# Nanobody design against an ArsR-type helix-turn-helix protein

The binder covers a surface formed by two helices, adjoining strands and nearby loops of a bacterial HTH ArsR-type domain-containing protein. The surface mixes hydrophobic side chains with acidic and basic ones.

Target sequence: MHLITVKLEEVFQALADRTRIRIMRLLVDTGEEICLCELVDSLQELQYKLSRHLKTLRQAGLLTTIKDGRWLYHRLVTGSPTMGPLSDLIRSVPDEDDVFSGDLARFRERICLREDGRCRVGIQTSDLATGAR

Starting nanobody: EVQLVESGGGLVQAGGSLGLSCSASGLIFSEYTMGWYRQAPGKQREFVARISTADFTQYADTVKGRFTISRDNAKNTVYLQMNSLKPEDTAVYYCSSRETIINQYWGQGTLVTVSS

Here is the predicted structure of the unmutated complex.
């Protein structure tokens, strides 16, 4: 069991952003460990912006990371008594204009590029790729 | 100690169906992604299906529409229902469990033979 102690006000501050809610919703809905390239392709946001959002979520104790070579995967913190109720809240947010379902649909396409369940290819969205050429 | 035990393998005619199960012990099952892989003679092990802790499923293209993965957290068991079996589905099927992307456990495998 991994226990993370965070101030509740810091958690709410970290969640006061639409993109960070989209990141959280995707993680909650999939239960996956997701690399930055997959988040870029799923959310259709610039890599730099997502990297900053991920840092904010990590600093608030909501995410941890797992390194596999050059790939950094992000996952929800588990084992915290606060995370369960928080995940339920995130899951309950209405999906106005199909933003969350769009993110999920693109993720379903993107995750098929994994080999042996591991990331092997960079960003596939041409406007957002720095290494896909 | 994590243990994964597959069952349900056997000989089946092409076009037939077969259900595999995998019982897990030594882990908090609901916190693990569960999956099935297979290895045909002389080939590399390949991904078949995966189900996350949130019941998010993935399938290899070669089995989509024919295979269904499911889990029962109360029984610490993951299942693979295989329908419309083809001779190329012949392989040893391995159960896998994953706490993290890099921390994965394997069963000993169960043989599935599909005869034409």
């Amino acid at each position: 069991m991994h226990l993370i102690t965070v101030k509740l006000e810091e958690v709410f501050q970290a969640l006061a952003d639409r993109t960070r809610i989209r990141i959280m919703r995707l993680l909650v809905d999939t239960g996956e460990e997701i690399c930055l390239c997959e988040l870029v392709d799923s959310l259709q946001e610039l890599q730099y912006k997502l990297s900053r959002h991920l840092k904010t979520l990590r600093q608030a104790g909501l995410l941890t990371t797992i390194k596999d070579g050059r790939w950094l995967y992000h996952r929800l913190v588990t084992g915290s008594p606060t995370m369960g109720p928080l995940s339920d809240l995130i899951r309950s947010v209405p999906d106005e204009d199909d933003v969350f379902s769009g993110d999920l649909a693109r993720f379903r396409e993107r995750i098929c590029l994994r080999e042996d369940g591991r990331c092997r290819v960079g960003i596939q969205t041409s406007d957002l790729a720095t290494g896909a050429r | 100690e994590v243990q994964l035990v597959e069952s349900g393998g056997g000989l089946v005619q092409a076009g037939g169906s077969l259900g595999l199960s995998c019982s897990a012990s030594g882990l908090i099952f609901s916190e693990y992604t569960m999956g099935w892989y297979r290895q045909a003679p002389g080939k590399q092990r390949e991904f078949v299906a995966r189900i996350s802790t949130a019941d998010f499923t993935q399938y290899a293209d070669t089995v989509k529409g024919r295979f269904t993965i499911s889990r029962d957290n109360a029984k610490n068991t993951v299942y693979l229902q295989m329908n419309s079996l083809k001779p190329e589905d012949t392989a040893v099927y391995y159960c896998s469990s994953r706490e993290t992307i890099i921390n994965q456990y394997w069963g000993q495998g169960t043989l599935v033979t599909v005869s034409s």

All structures and outcomes here are computed, and none has been checked by experiment. Numbering runs sequentially along each chain, without an antibody scheme. Each candidate mutates the template, the best binder so far, and is compared with it.

## 1. Phe56→Tyr

With Phe56→Tyr in CDR2, the modelled interaction gets much weaker. The original ring lies against target Thr30, Glu32, Leu104, Phe107 and Arg108, whereas the mutant cannot be placed reliably. The added hydroxyl may be hard to accommodate in this partly hydrophobic site.

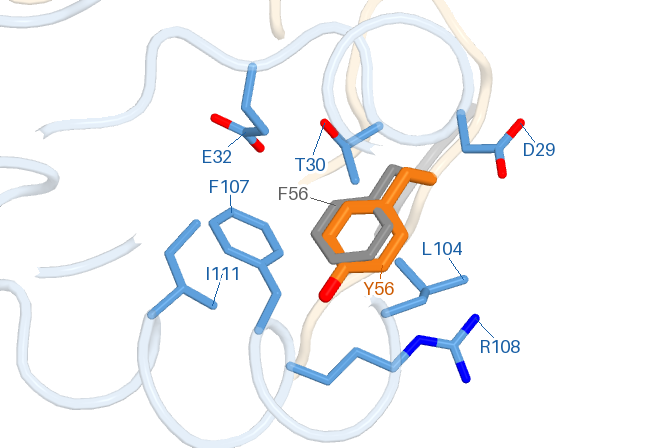
Phe56→Tyr near target Thr30, Leu104 and Phe107, with the old side chain gray, the new one orange and target residues blue. Throughout, dashed lines are the polar contacts of just the one model drawn; a bond that most other predictions lack is treated as absent in the text.

## 2. Gln58→His

Gln58→His, also in CDR2, leaves the modelled interaction about the same. Histidine keeps glutamine's contact with target Ile111 and also reaches Cys112, which is not enough to displace the template.

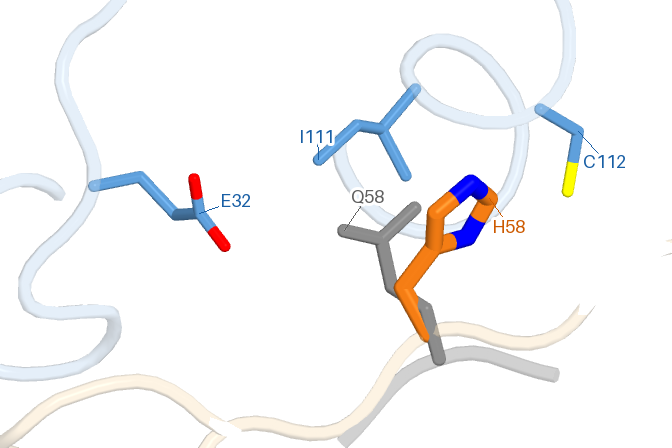
Gln58→His beside target Ile111 and Cys112.

## 3. Thr100→Asn

Thr100→Asn in CDR3 makes no appreciable difference to the modelled interaction. Both small polar residues rest against target Ile66. Binder Arg98 gains a hydrogen bond to the backbone of target Gly117, while binder Thr57 loses its backbone bond to target Arg108.

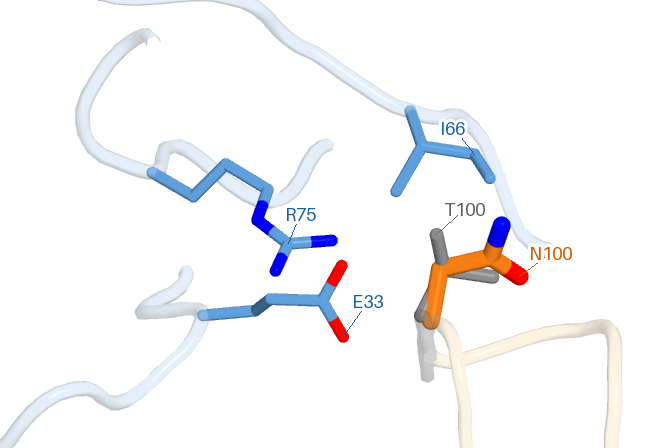
Thr100→Asn with target Glu33, Ile66 and Arg75.

## 4. Thr100→Glu

The modelled interaction weakens with Thr100→Glu. Contact with target Ile66 persists, so the contacts offer no explanation. A negative charge may be unwelcome beside that hydrophobic residue and the target's acidic Glu33.

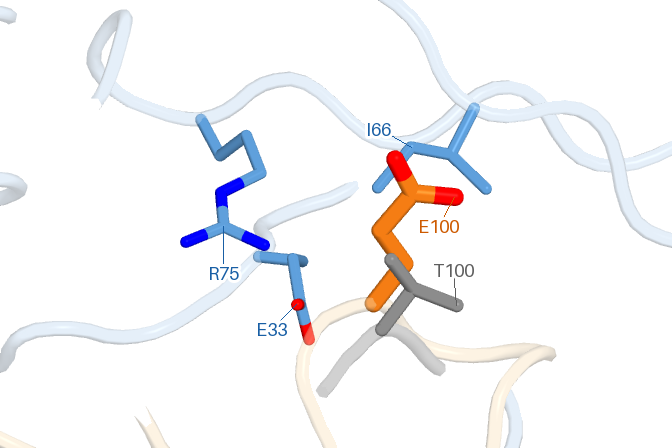
Thr100→Glu with target Glu33, Ile66 and Arg75.

## 5. Thr100→Trp and Ile101→Ala

Combining Thr100→Trp and Ile101→Ala gives a weaker modelled interaction. In the template, Ile101 makes a backbone hydrogen bond to target Glu33 and nestles against Tyr73 and Arg118. Trp100 now takes over the bond and the Tyr73 contact, while Ala101 only grazes target Ile66 and Asp68. The loop appears to shift, and neither mutation can be blamed alone.

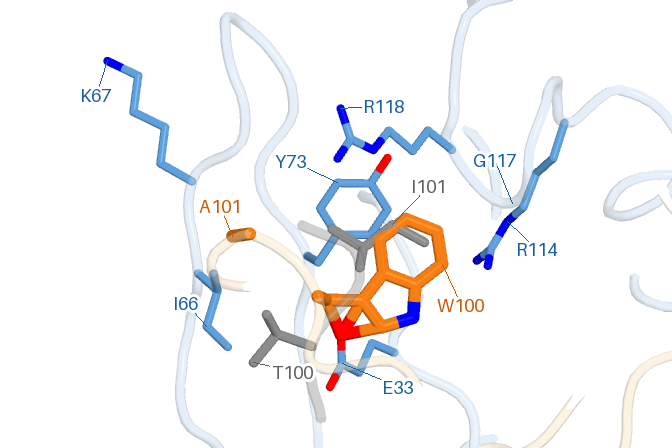
Thr100→Trp and Ile101→Ala near target Glu33, Ile66 and Tyr73, with the old binder laid onto the new pose.

## 6. Phe56→Ile and Thr100→Tyr

Under Phe56→Ile and Thr100→Tyr, the modelled interaction becomes far weaker. No dependable binding arrangement emerges. Losing the flat ring at 56 could be responsible, as could the added bulk at 100.

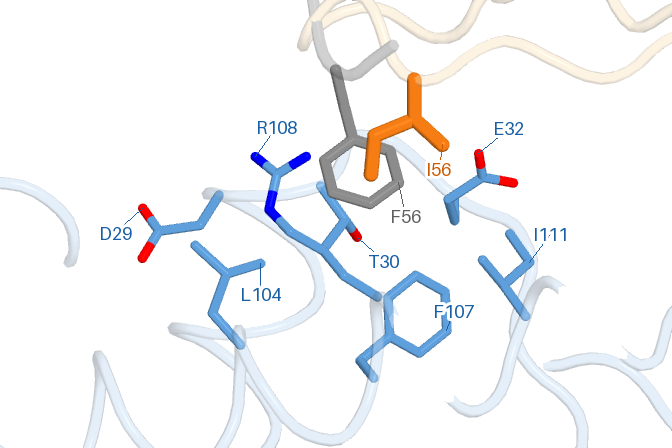
Phe56→Ile near target Thr30, Leu104 and Phe107.

## 7. Gln58→Trp

Gln58→Trp strengthens the modelled interaction and becomes the template. The indole keeps contact with target Ile111 and extends to Gly117, while binder Arg50 gains a salt bridge to target Glu32. The large ring plausibly spans a stretch from helix to loop that glutamine and histidine cannot.

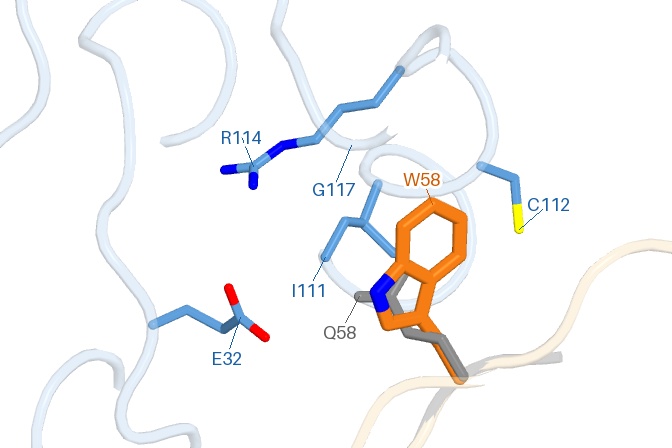
Gln58→Trp with target Ile111, Arg114 and Gly117.

## 8. Ser52→Thr

With Ser52→Thr in CDR2, the modelled interaction gets stronger, and the mutation is kept. Threonine preserves serine's hydrogen bond to the backbone of target Thr30 and its contact with Gly31, and also touches Glu32. Its extra methyl probably improves the fit. Binder Ile101 also gains contact with target Glu33.

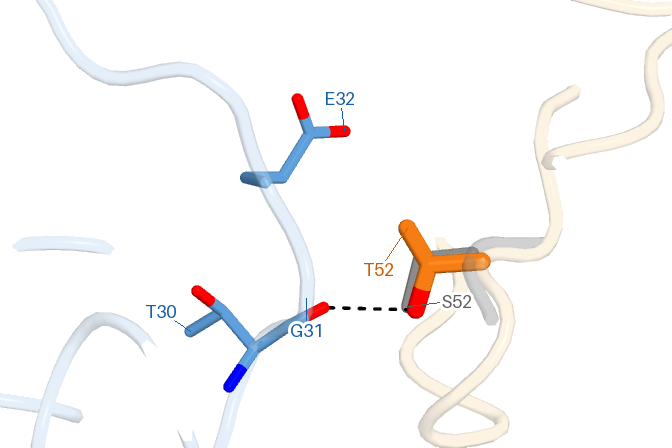
Ser52→Thr beside target Thr30, Gly31 and Glu32.

## 9. Thr52→Ser, Trp58→Asn and Gln104→Arg

Together, Thr52→Ser, Trp58→Asn and Gln104→Arg make the modelled interaction much weaker. Ser52 gives up contact with target Glu32. Trp58 had hydrogen-bonded to that glutamate and covered target Ile111, Arg114 and Gly117, but asparagine merely brushes the surface. In CDR3, Arg104 forms a salt bridge with target Asp116, though it approaches the positive Arg118. The lost packing probably contributes, but the effects are not separated.

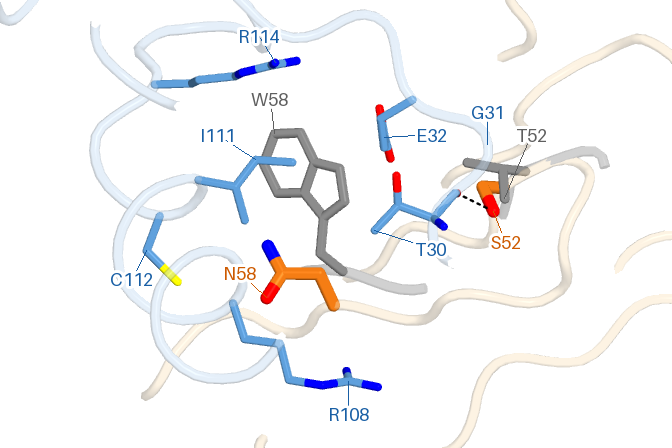
Thr52→Ser and Trp58→Asn with target Thr30, Glu32 and Ile111.

## 10. Thr100→Asn

On the template carrying Thr52 and Trp58, Thr100→Asn leaves the modelled interaction essentially unchanged and is not adopted. Position 100 still meets target Ile66. Binder Ile102 gains a backbone hydrogen bond to target Arg118, while binder Ile101 loses its packing against target Glu33.

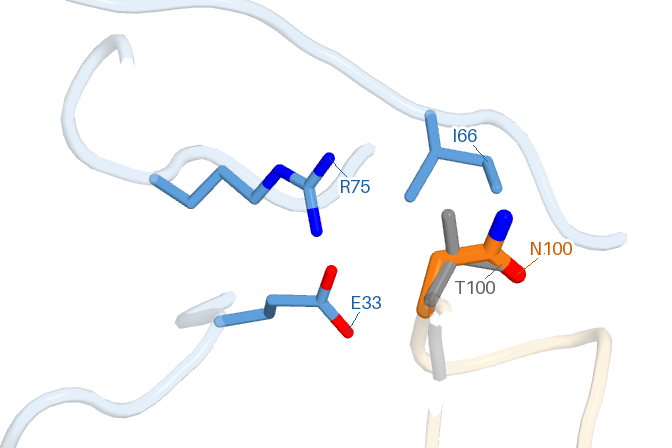
Thr100→Asn among target Glu33, Ile66 and Arg75.

## 11. Thr100→Asn and Gln104→Arg

Pairing Thr100→Asn with Gln104→Arg weakens the modelled interaction. Gln104 has no lasting target contact, and arginine hydrogen-bonds to the backbone of target Asp116 without forming a salt bridge. Since Asn100 alone is neutral, arginine is the likelier cause, although its contacts do not show why.

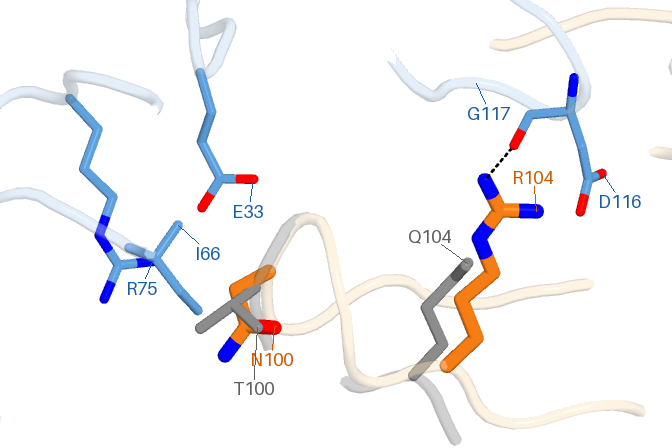
Thr100→Asn and Gln104→Arg with target Ile66, Asp116 and Gly117.

## 12. Trp58→His and Thr100→Asn

A weaker modelled interaction follows from Trp58→His with Thr100→Asn. Histidine touches target Ile111 and Cys112 but loses tryptophan's hydrogen bond to Glu32 and its reach to Arg114 and Gly117. With Asn100 neutral by itself, the smaller ring is the probable cause.

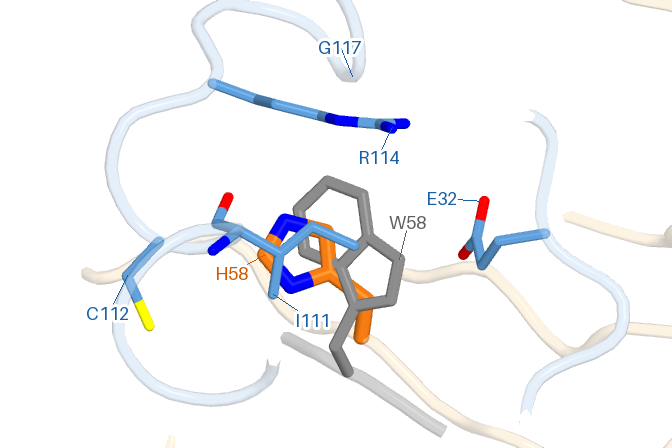
Trp58→His with target Glu32, Ile111 and Gly117.

## 13. Gln104→Arg

Gln104→Arg by itself makes the modelled interaction weaker. Neither side chain holds a contact with the target, but binder Arg98 loses a salt bridge to target Glu33. The cost may therefore be indirect, through the positioning of CDR3.

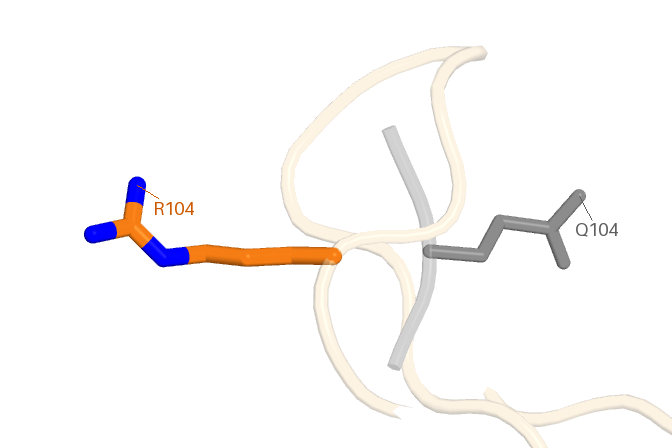
Gln104→Arg, with no target residue close enough to be drawn.

## 14. Arg50→Gln and Thr100→Asn

The modelled interaction grows stronger with Arg50→Gln and Thr100→Asn, and both enter the template. Arg50, in CDR2, forms a salt bridge with target Glu32 but sits near the positive Arg114. Glutamine hydrogen-bonds to Glu32 without that repulsion. Binder Thr52, Phe56 and Trp58 lose their Glu32 contacts, while Trp58 gains target Cys112. Asn100 alone is neutral here, so relief of repulsion at 50 is the likely benefit.

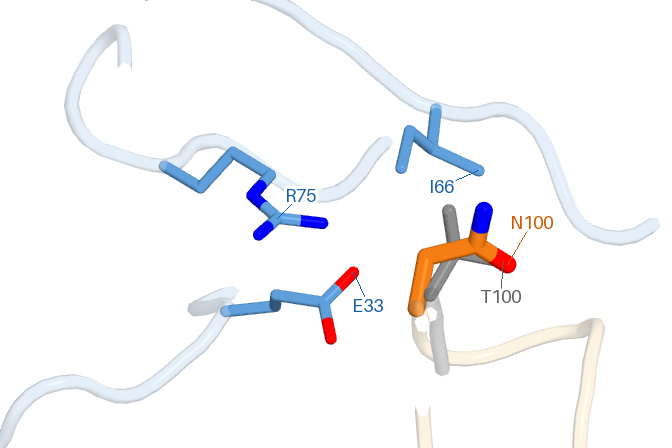
Thr100→Asn beside target Glu33, Ile66 and Arg75.

## 15. Phe56→Tyr

On this template, Phe56→Tyr leaves the modelled interaction far weaker. Tyrosine retains contact with target Thr30, Leu104, Phe107 and Arg108, but binder Ala54 loses target Thr30 and binder Trp58 loses target Cys112 and Gly117. As in candidate 1, the hydroxyl seems poorly accommodated, here perhaps dislodging neighboring CDR2 residues.

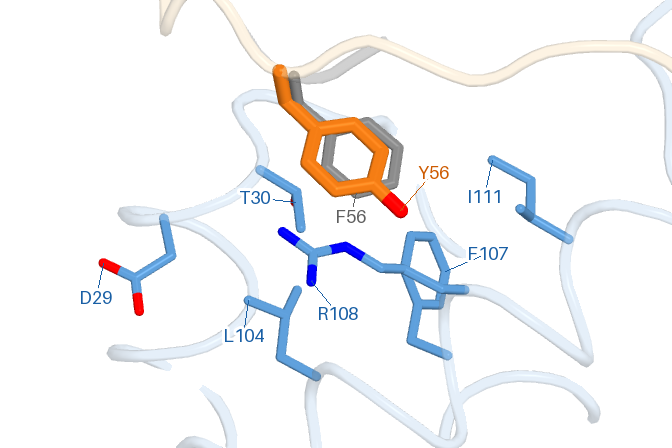
Phe56→Tyr near target Thr30, Leu104, Phe107 and Arg108.

## 16. Tyr59→His, Ile102→Pro and Gln104→Arg

Tyr59→His, Ile102→Pro and Gln104→Arg jointly strengthen the modelled interaction and are all kept. His59 gives up tyrosine's faint contact with target Cys112. Pro102 stays against target Ile66 and Asp68 but leaves Arg118, which binder Ile101 now lies against. Arg104 makes a salt bridge and a hydrogen bond with target Asp116 despite the nearby Arg118, and binder Tyr37 also reaches Asp116. Proline may shape CDR3 so that arginine becomes useful, but no mutation can be credited individually.

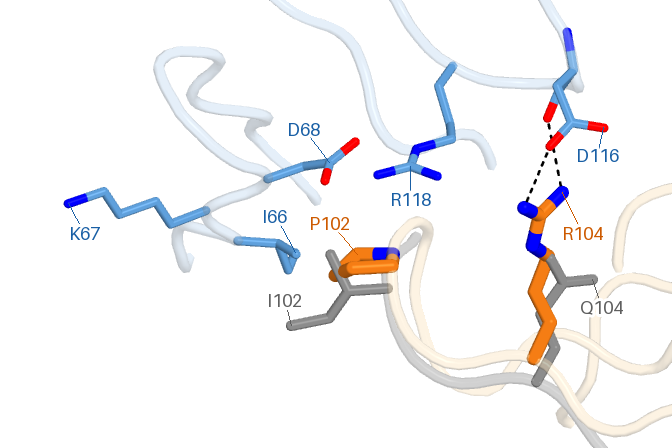
Ile102→Pro and Gln104→Arg with target Ile66, Asp68, Asp116 and Arg118.

## The resulting design

Candidate 16 is the best overall, with a confidently predicted interface and a much stronger modelled interaction than the starting nanobody. It carries Arg50→Gln, Ser52→Thr, Gln58→Trp, Tyr59→His, Thr100→Asn, Ile102→Pro and Gln104→Arg.

Final sequence: EVQLVESGGGLVQAGGSLGLSCSASGLIFSEYTMGWYRQAPGKQREFVAQITTADFTWHADTVKGRFTISRDNAKNTVYLQMNSLKPEDTAVYYCSSRENIPNRYWGQGTLVTVSS

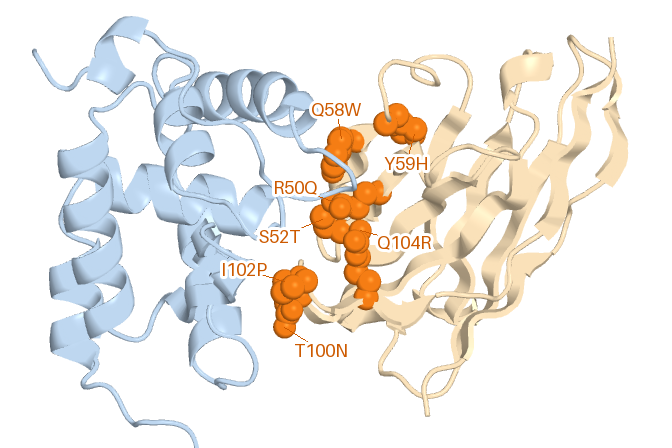
The final complex, with the target pale blue, the binder pale orange and side chains that differ from the start as orange spheres.

## What the predictions favor

In CDR2, the predictions favor phenylalanine at 56 against target Leu104 and Phe107, and a broad tryptophan at 58 spanning target Ile111 to Gly117. Threonine suits 52, bonding to the backbone of target Thr30. Neutral glutamine appears to suit 50, where target Glu32 and Arg114 present opposite charges.

In CDR3, the favored design pairs Arg98 with target Glu32 and Glu33, and sets hydrophobic Ile101 against target Tyr73. A small, uncharged polar residue at 100 and proline at 102 meet target Ile66. Binder Arg104 joins framework Arg45 and Tyr37 around target Asp116, but it appears in an improved candidate only alongside His59 and Pro102.

The predictions argue against tyrosine at 56, smaller side chains at 58, glutamate at 100 and Arg104 introduced alone. Large aromatics at 100 also fare poorly, though they appear only with other mutations.